Substitutions in a minibinder against a fungal T5 Orf172 domain protein

The starting design was an 87-residue minibinder whose three helices lay against a largely helical surface of its target, the bacteriophage T5 Orf172 DNA-binding domain-containing protein from Dendrothele bispora. All structures and outcomes described here were computed, not measured.

Target sequence: MDSSDGYIYILSSPSSHVKKIGFTQRKVTVRLKEWRKSCPSMDYKLQSWLMCRQVKKTERLAHRIFAKKRLARHTCIDCKKHHRELFLLPITNDACLSVILWANLLALSL

Starting design: MKKLTKKQKEELKEIFKELKKLWEEFEKYLYETFGFEIGDWDEFEEILNELEEDDPEEFKKKLKKLIPYIRKYLKKIKGKKSFKKNN

Modelled complex:
């Protein structure tokens, strides 16, 4: 077991192409419940997740790949924090996971 | 990676050629299917050049494990699209 392992997850808000891409080293369902509690207006749904090595680095690289699709500064109506992990991604979940696999490849190459 | 043999250098070159080919295929797929522009390989190659490590055999092993998954996943998403188009 490597302490750098974890899960990359994809959350969506209903009726939009907006996806949240984050990571957790706990169960993904626990992290989802936290997001639904802190930001109920978003009504986040879990779209997919992938177990990854070097999960923090993998997430950072995935965010870099999607950087041009990041939503401009977004302040959450519920928690009042700026969310920087939101992306406009009108692509399938499998295509998103493919990007995450590429990010994992780069993270492990480093 | 300061002490790469000639053979090790050639093996890594071939692996990077395959990665680049797969990335460009993925990039083309996303553009043709969704009109979606993903970053190019040059951005990732720059990262690789900055962060190379000294253990070339461990590096090679990790790459060899991931390439088949990337290949399989690329075929999977292309196959699903072809099925939908023939509806």
């Amino acid at each position: 077991m490597d302490s750098s392992d974890g899960y990359i997850y994809i959350l969506s808000s209903p009726s939009s192409h907006v996806k949240k891409i984050g990571f957790t080293q706990r169960k993904v369902t626990v992290r989802l419940k936290e997001w639904r509690k802190s930001c109920p207006s978003m009504d986040y749904k879990l779209q997919s997740w992938l177990m990854c090595r070097q999960v923090k680095k993998t997430e950072r690289l995935a965010h870099r790949i999607f950087a041009k699709k990041r939503l401009a500064r977004h302040t959450c109506i519920d928690c009042k924090k700026h969310h920087r992990e939101l992306f406009l991604l009108p692509i399938t979940n499998d295509a998103c996971l493919s990007v995450i696999l590429w990010a994992n490849l780069l993270a492990l190459s480093l | 990676m300061k002490k790469l043999t000639k053979k090790q250098k050639e093996e890594l070159k071939e692996i990077f050629k395959e990665l680049k080919k797969l990335w460009e295929e993925f990039e083309k797929y996303l553009y043709e299917t969704f009109g979606f522009e993903i970053g190019d390989w040059d951005e990732f190659e720059e990262i690789l050049n900055e962060l190379e490590e000294d253990d070339p055999e461990e590096f090679k092993k990790k790459l060899k494990k991931l390439i088949p998954y990337i290949r399989k996943y690329l075929k999977k998403i292309k196959g699903k699209k072809s099925f939908k188009k023939n509806n």

Binder helix 1 set L19, L22, W23 and F26 around target W102. In the following loop, binder F36 and I38 covered a mostly hydrophobic patch that included target I65, F66, L89 and I91. Helix 2 met target R64, L106 and L110, while helix 3 ran along the target helix from S109 to D94. Each round was compared with the parent sequence, meaning the best design up to that point.

1. The first round combined L19->N in helix 1 with I77->V in helix 3. L19 had rested against target W102 and L105, and I77 against target D94. Predicted binding was greatly reduced, and the variant could not be placed reliably on the target. A polar amide may have been a poor neighbour for tryptophan and leucine, although the shortening at position 77 could also have contributed.

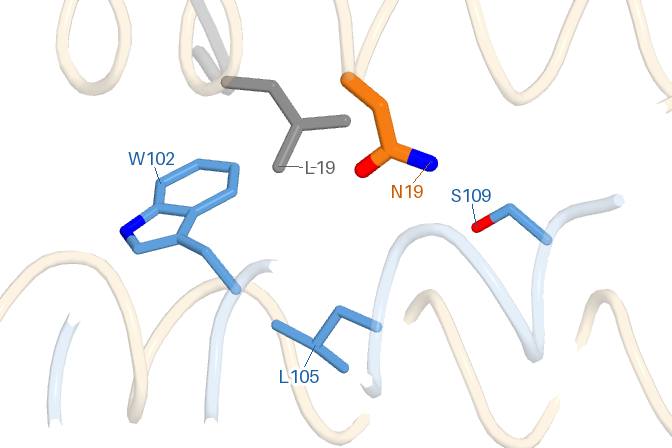
Binder L19->N near target W102, L105 and S109, with the old side chain in gray, the new one in orange and target residues in blue. The close-ups each come from a single predicted structure, whose polar contacts are dashed; some don't hold up in repeat predictions, and the text doesn't count them.

2. I47->M and F59->K were made next, again in the starting design. I47, in helix 2, had touched target R64, and F59, in helix 3, had touched target S109. The result was a large predicted loss, with no dependable binding geometry. Lysine put a charge where an aromatic ring had been and methionine added flexibility, either of which might have loosened the packing.

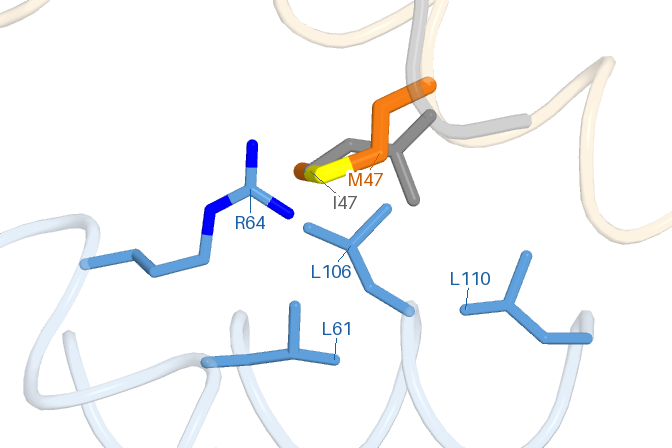
Binder I47->M, with the variant overlaid on the earlier pose, near target L61, R64, L106 and L110.

3. The substitutions F44->W and F59->I replaced two phenylalanines, which had contacted target L106 and S109 respectively. Together they were predicted to weaken binding, and the arrangement of the complex became uncertain. Both rounds that removed F59 had now fared poorly, suggesting a role for its ring, but crowding by the larger tryptophan on helix 2 was also plausible.

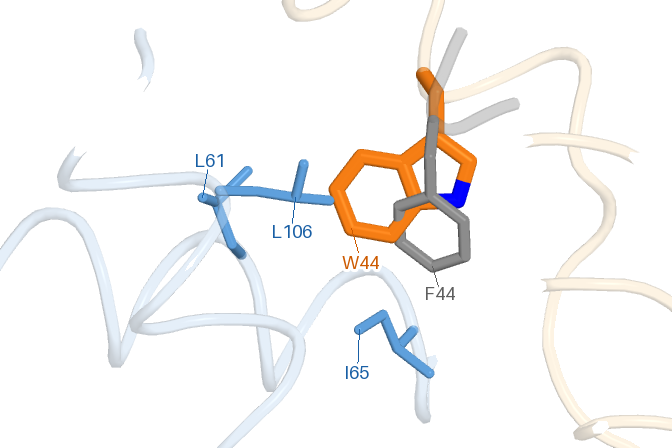
Binder F44->W beside target L61, I65 and L106.

4. I38->Y altered the loop residue lying against target I65 and F66, and L63->T altered a helix 3 residue lying against target L105. Predicted binding fell sharply, leaving no trustworthy pose. Tyrosine may have been too bulky for the loop's site, while threonine offers less hydrophobic surface than leucine and is less favourable in a helix.

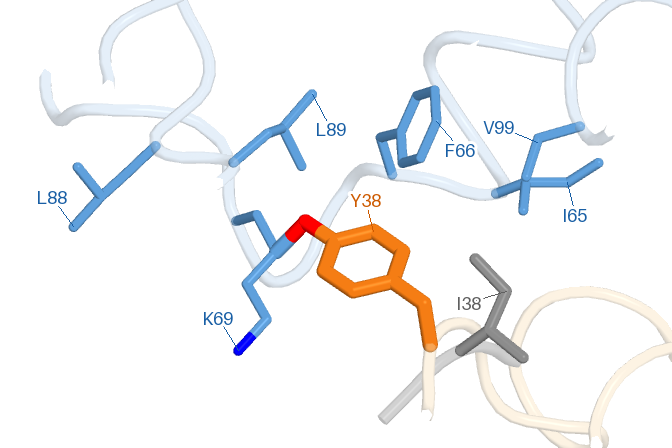
Binder I38->Y among target I65, F66, K69, L89 and V99.

5. F34->Y added a hydroxyl in helix 1, and Y73->F removed one in helix 3. F34 had contacted target I91 and T92, and Y73 had contacted target L97, S98 and L101. Predicted binding was greatly improved, and this variant became the parent sequence. Y34 now lay against target D94 and A95, F73 met target S98, L101, W102 and L105, and binder E37 gained a backbone hydrogen bond to target K69. A wholly nonpolar ring at position 73 probably suited the leucine and tryptophan surface, although neither substitution was tested alone.

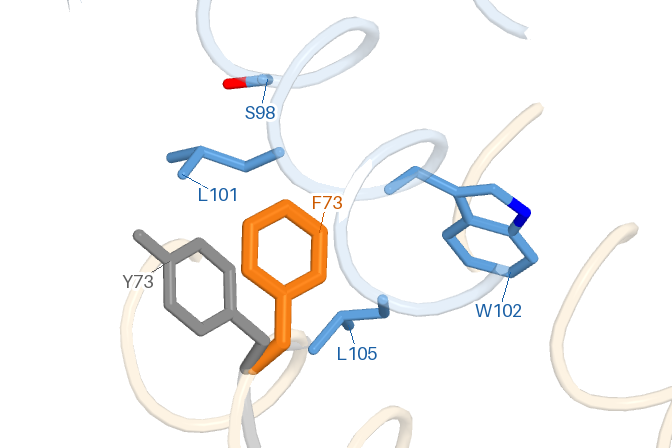
Binder Y73->F, with the old binder overlaid on the new pose, near target S98, L101, W102 and L105.

6. The new parent sequence received L22->A and E37->I. L22, in helix 1, had only grazed target W102, and the loop residue E37 had made the backbone hydrogen bond to target K69. A large predicted loss followed. A22 still grazed the tryptophan and I37 kept the bond, so the contacts did not explain the result. Poorer packing within the binder, or the removal of a negative charge near the target lysine, may have mattered.

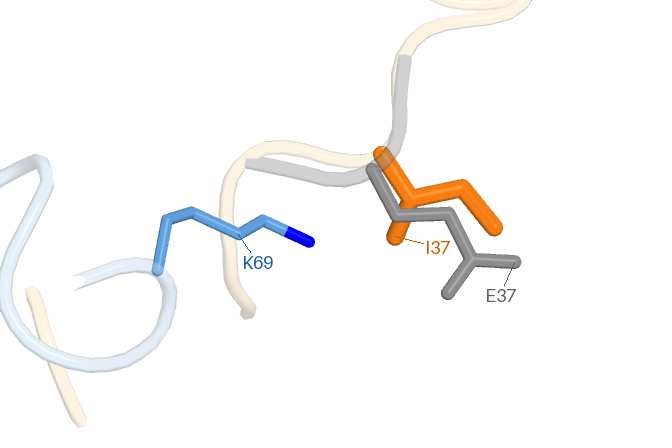
Binder E37->I next to target K69.

7. Two helix 3 substitutions, I70->L and K72->P, were made together. I70 had leaned on target W102, whereas K72 had no lasting contact with the target. Predicted binding was essentially unchanged, and the parent sequence was kept. L70 reached target L105 as well as W102, and P72 stayed out of the interface. One aliphatic side chain apparently stood in for another, though proline usually disrupts helices and its tolerance here should not be generalised.

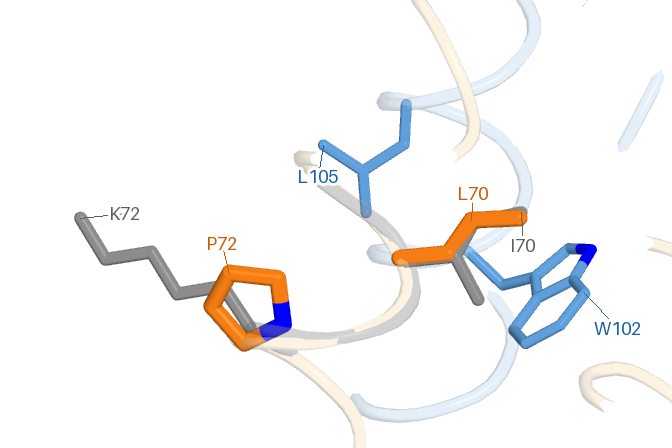
Binder I70->L and K72->P with target W102 and L105.

8. Y34->L and Y69->I exchanged two binder tyrosines for aliphatic residues. Y34 had sat against target D94 and A95, while Y69, in helix 3, had only brushed target L105. The pair was predicted to weaken binding severely, and no reliable complex emerged. Leucine may have lacked the reach and flat face of a ring at position 34, but a cost at position 69 could not be excluded.

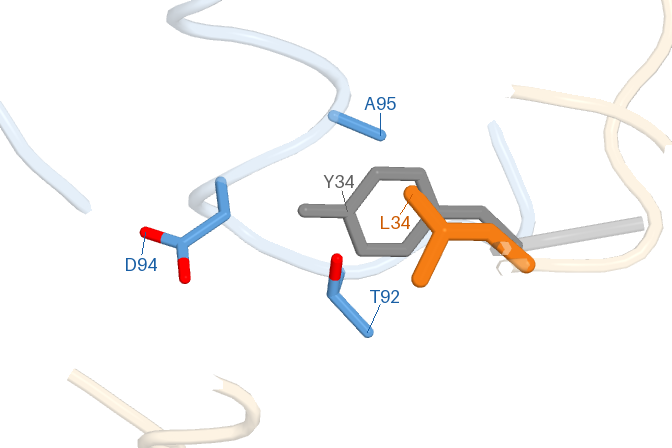
Binder Y34->L near target T92, D94 and A95.

9. This round paired F26->V with K62->N. From helix 1, F26 had covered target S98, V99 and W102, and from helix 3, K62 had lain against target L110. Predicted binding was much reduced, and the binder's position was left unresolved. Valine was probably too small to span those three residues, and asparagine lacked the long hydrocarbon stem of lysine.

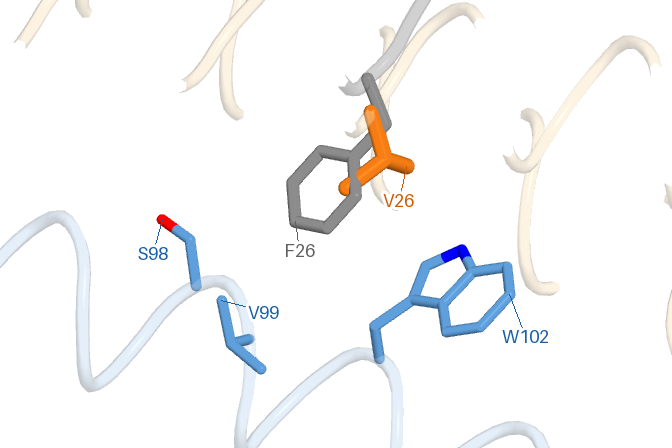
Binder F26->V facing target S98, V99 and W102.

10. F26->I and K62->G again replaced the ring over target S98, V99 and W102 and the lysine beside target L110. This too gave a large predicted loss without a credible pose. Isoleucine, though larger than valine, may still have been no substitute for an aromatic face, and glycine could have destabilised helix 3. Because both positions changed in both rounds, their effects remained entangled.

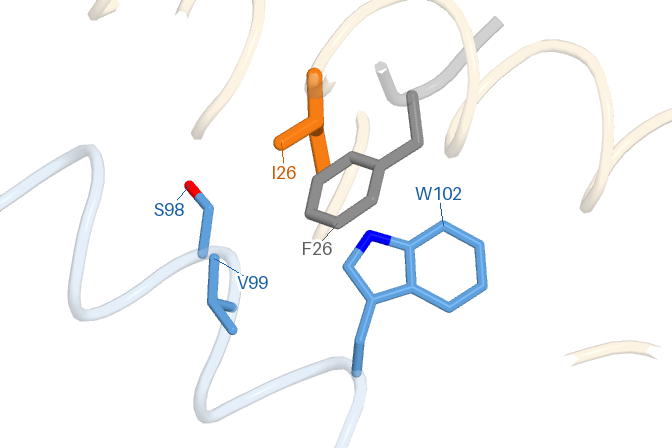
Binder F26->I facing target S98, V99 and W102.

11. F36->K and L48->D introduced two charges. The loop residue F36 had nestled among target F66, K69, L89 and I91, while L48, in helix 2, had made marginal contact with target L106 and L110. Predicted binding dropped steeply, and the modelled placement was unreliable. A likely cause was the cost of removing water from charged groups in nonpolar surroundings, perhaps compounded by repulsion between the new lysine and target K69.

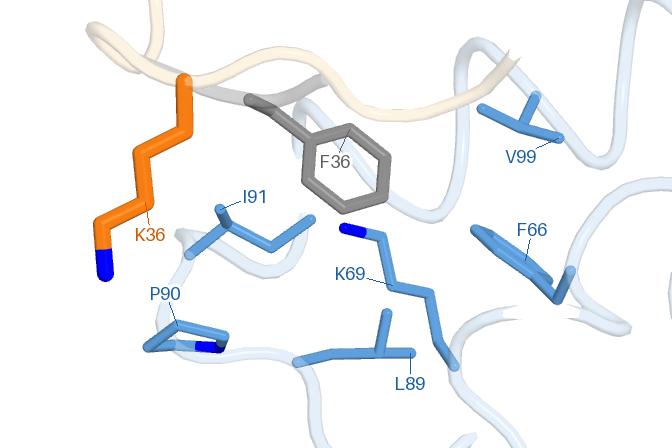
Binder F36->K, with the variant overlaid on the earlier pose, among target F66, K69, L89 and I91.

12. F36->Y added a hydroxyl to the ring that contacted target F66, K69, L89 and I91, and I47->W enlarged a side chain that contacted target R64 and I65. The predicted loss was large, and no new contacts could be assigned with confidence. The site around binder position 36 may have had no room or partner for a hydroxyl. Alternatively, the bulky tryptophan may have pushed helix 2 away from the target.

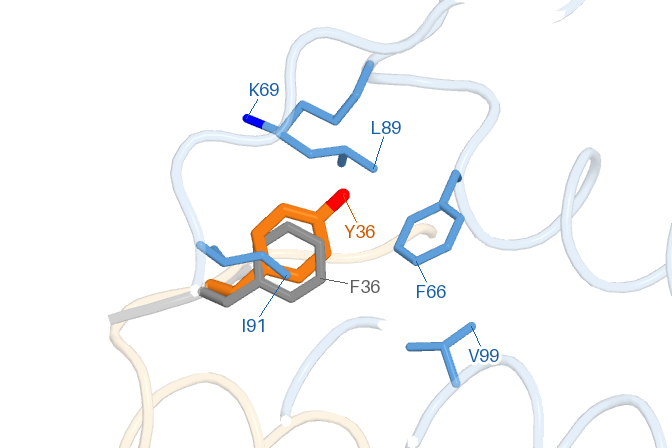
Binder F36->Y among target F66, K69, L89, I91 and V99.

13. L51->Y in helix 2 was combined with P68->R in helix 3. L51 had touched target L61 and L110, and P68 had no persistent target contact. Predicted binding was improved, and both substitutions passed into the parent sequence. Y51 kept both leucine contacts and extended to target K57, while R68 remained off the interface. Binder Y69 settled against target L105, although binder I47 and L63 lost their packing with target I65 and L110 respectively. The gain could have come from the tyrosine's longer reach, from a more regular helix without proline, or from both.

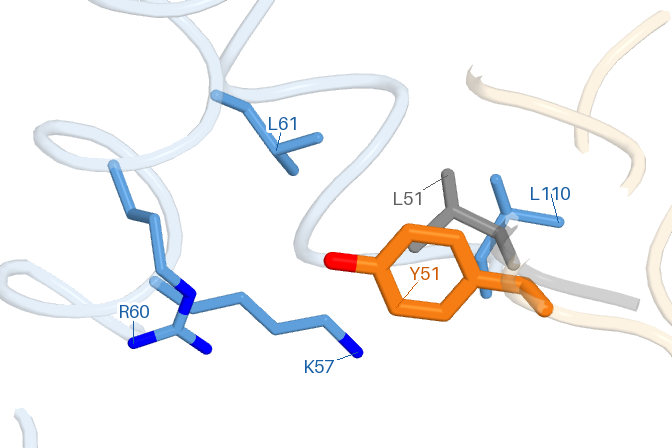
Binder L51->Y beside target K57, R60, L61 and L110.

14. F26->Y and Y34->F moved a hydroxyl between two helix 1 rings. F26 had contacted target S98, V99 and W102, and Y34 had contacted target D94 and A95. Predicted binding was reduced. Y26 stayed against target W102 and formed hydrogen bonds to target S98 and to the backbone of S98 and V99, while F34 retained the tyrosine's contacts. Binder E46 gained a salt bridge with target R64, but binder E37 lost its bond to target K69 and binder L66 left target L105. The new polar interactions may not have repaid the cost of burying a hydroxyl and shifting the interface.

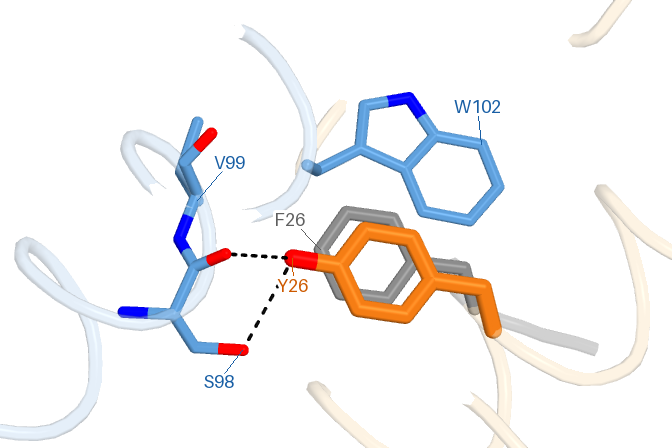
Binder F26->Y facing target S98, V99 and W102.

15. Helix 3 received K62->L and L74->F. K62 had rested on target L110, and L74 had lightly touched target W102. These substitutions were predicted to weaken binding greatly. L62 only skimmed target S109 and L110, whereas F74 pressed against target W102. Binder Y69 gained contact with target S109, and binder L66 parted from target L105. The larger ring or the missing lysine may have displaced helix 3, outweighing the added contacts.

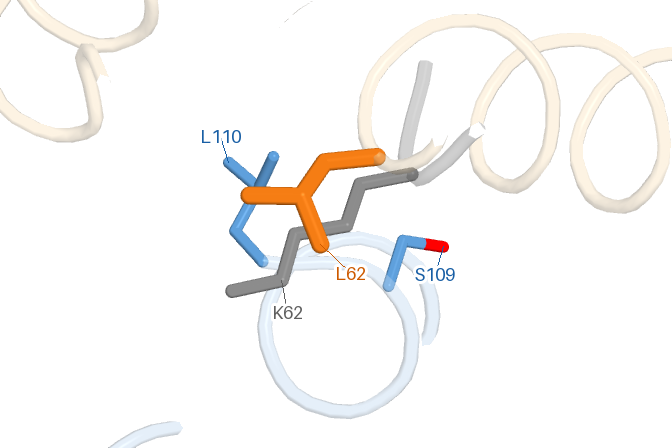
Binder K62->L near target S109 and L110.

16. K62->R and Y69->L changed the lysine beside target L110 and the tyrosine lying across target L105 and L108. Predicted binding stayed about the same, so neither was carried forward. R62 remained against target L110 and hydrogen-bonded to its backbone, L69 contacted only target L105, and binder Y51 gained a hydrogen bond to target R60. Arginine seemed to preserve the role of a long, positive side chain, and the new bonds may have offset the smaller surface of leucine.

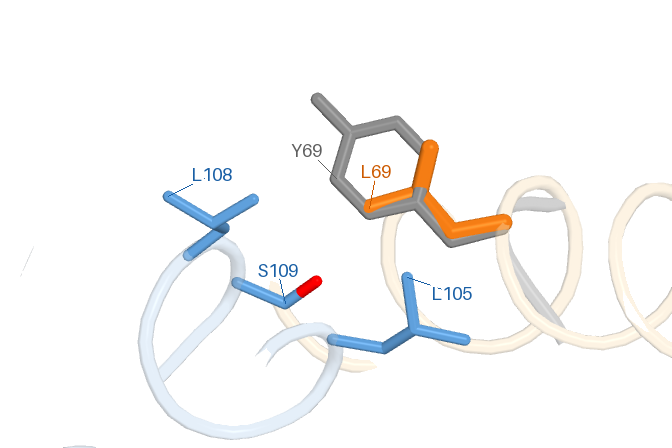
Binder Y69->L alongside target L105, L108 and S109.

17. E37->Q was paired with L63->F. The backbone of E37 had bonded to target K69, and L63 had made only glancing contact with target L110. The outcome was a predicted loss. Q37 preserved the hydrogen bond and F63 made fuller contact with target L110, so the contacts offered no clear explanation. As in round 6, a negative charge near target K69 had been removed, although the added ring might instead have strained the binder's own packing.

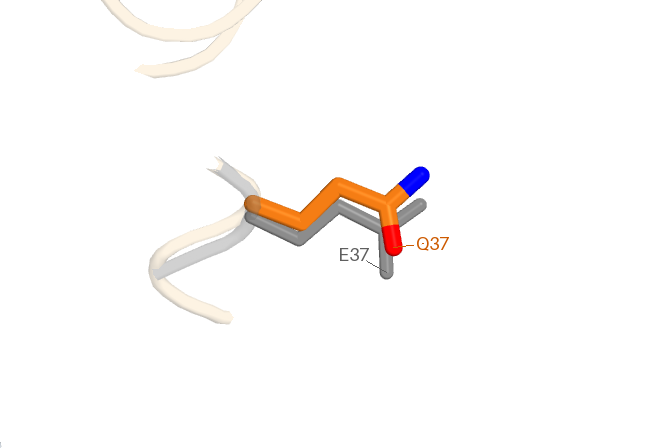
Binder E37->Q, with no target residue near enough to be drawn.

The best design overall came from round 13. It carried F34->Y, L51->Y, P68->R and Y73->F, its interface was modelled with confidence, and its predicted binding was greatly improved over the start.

Final design: MKKLTKKQKEELKEIFKELKKLWEEFEKYLYETYGFEIGDWDEFEEILNEYEEDDPEEFKKKLKKLIRYIRKFLKKIKGKKSFKKNN

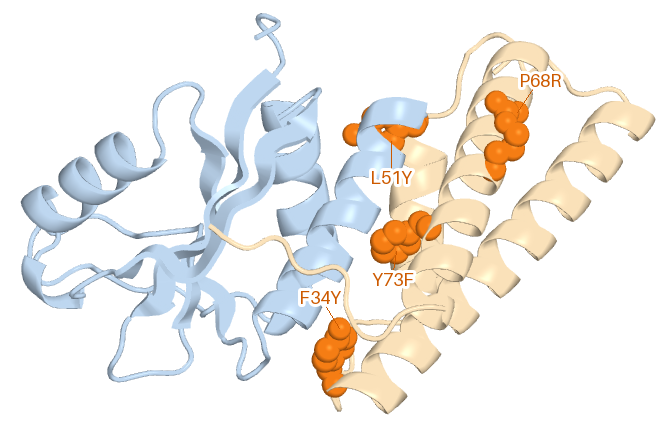
The whole final complex, with the target in pale blue, the binder in pale orange and side chains that differ from the start as orange spheres.

The predictions favoured a binder that enclosed target W102 and the nearby L101, L105 and L106 in hydrophobic side chains, supplied by binder W23, F26, F44, L66, Y69, I70 and F73. Phenylalanine was the residue to keep at binder positions 26 and 73, and at position 36 over target F66, L89 and I91. Tyrosine suited the more polar margins, at position 34 beside target D94 and position 51 beside target K57. Acidic residues complemented the target's basic edge, where binder E43 and E50 formed salt bridges with target K68 and R64 respectively and the backbone of binder E37 bonded to target K69. Binder position 62 accepted lysine or arginine beside target L110, and position 70 accepted isoleucine or leucine.

The predictions disfavoured variants that put polar or charged residues at hydrophobic contacts, removed the rings at binder positions 26, 34 or 36, replaced the glutamate at 37, or added bulk at 38, 44, 47, 63 or 74. Extra contacts and hydrogen bonds did not by themselves bring a predicted gain. Since the substitutions were always made in pairs, each preference at a single position remained an inference.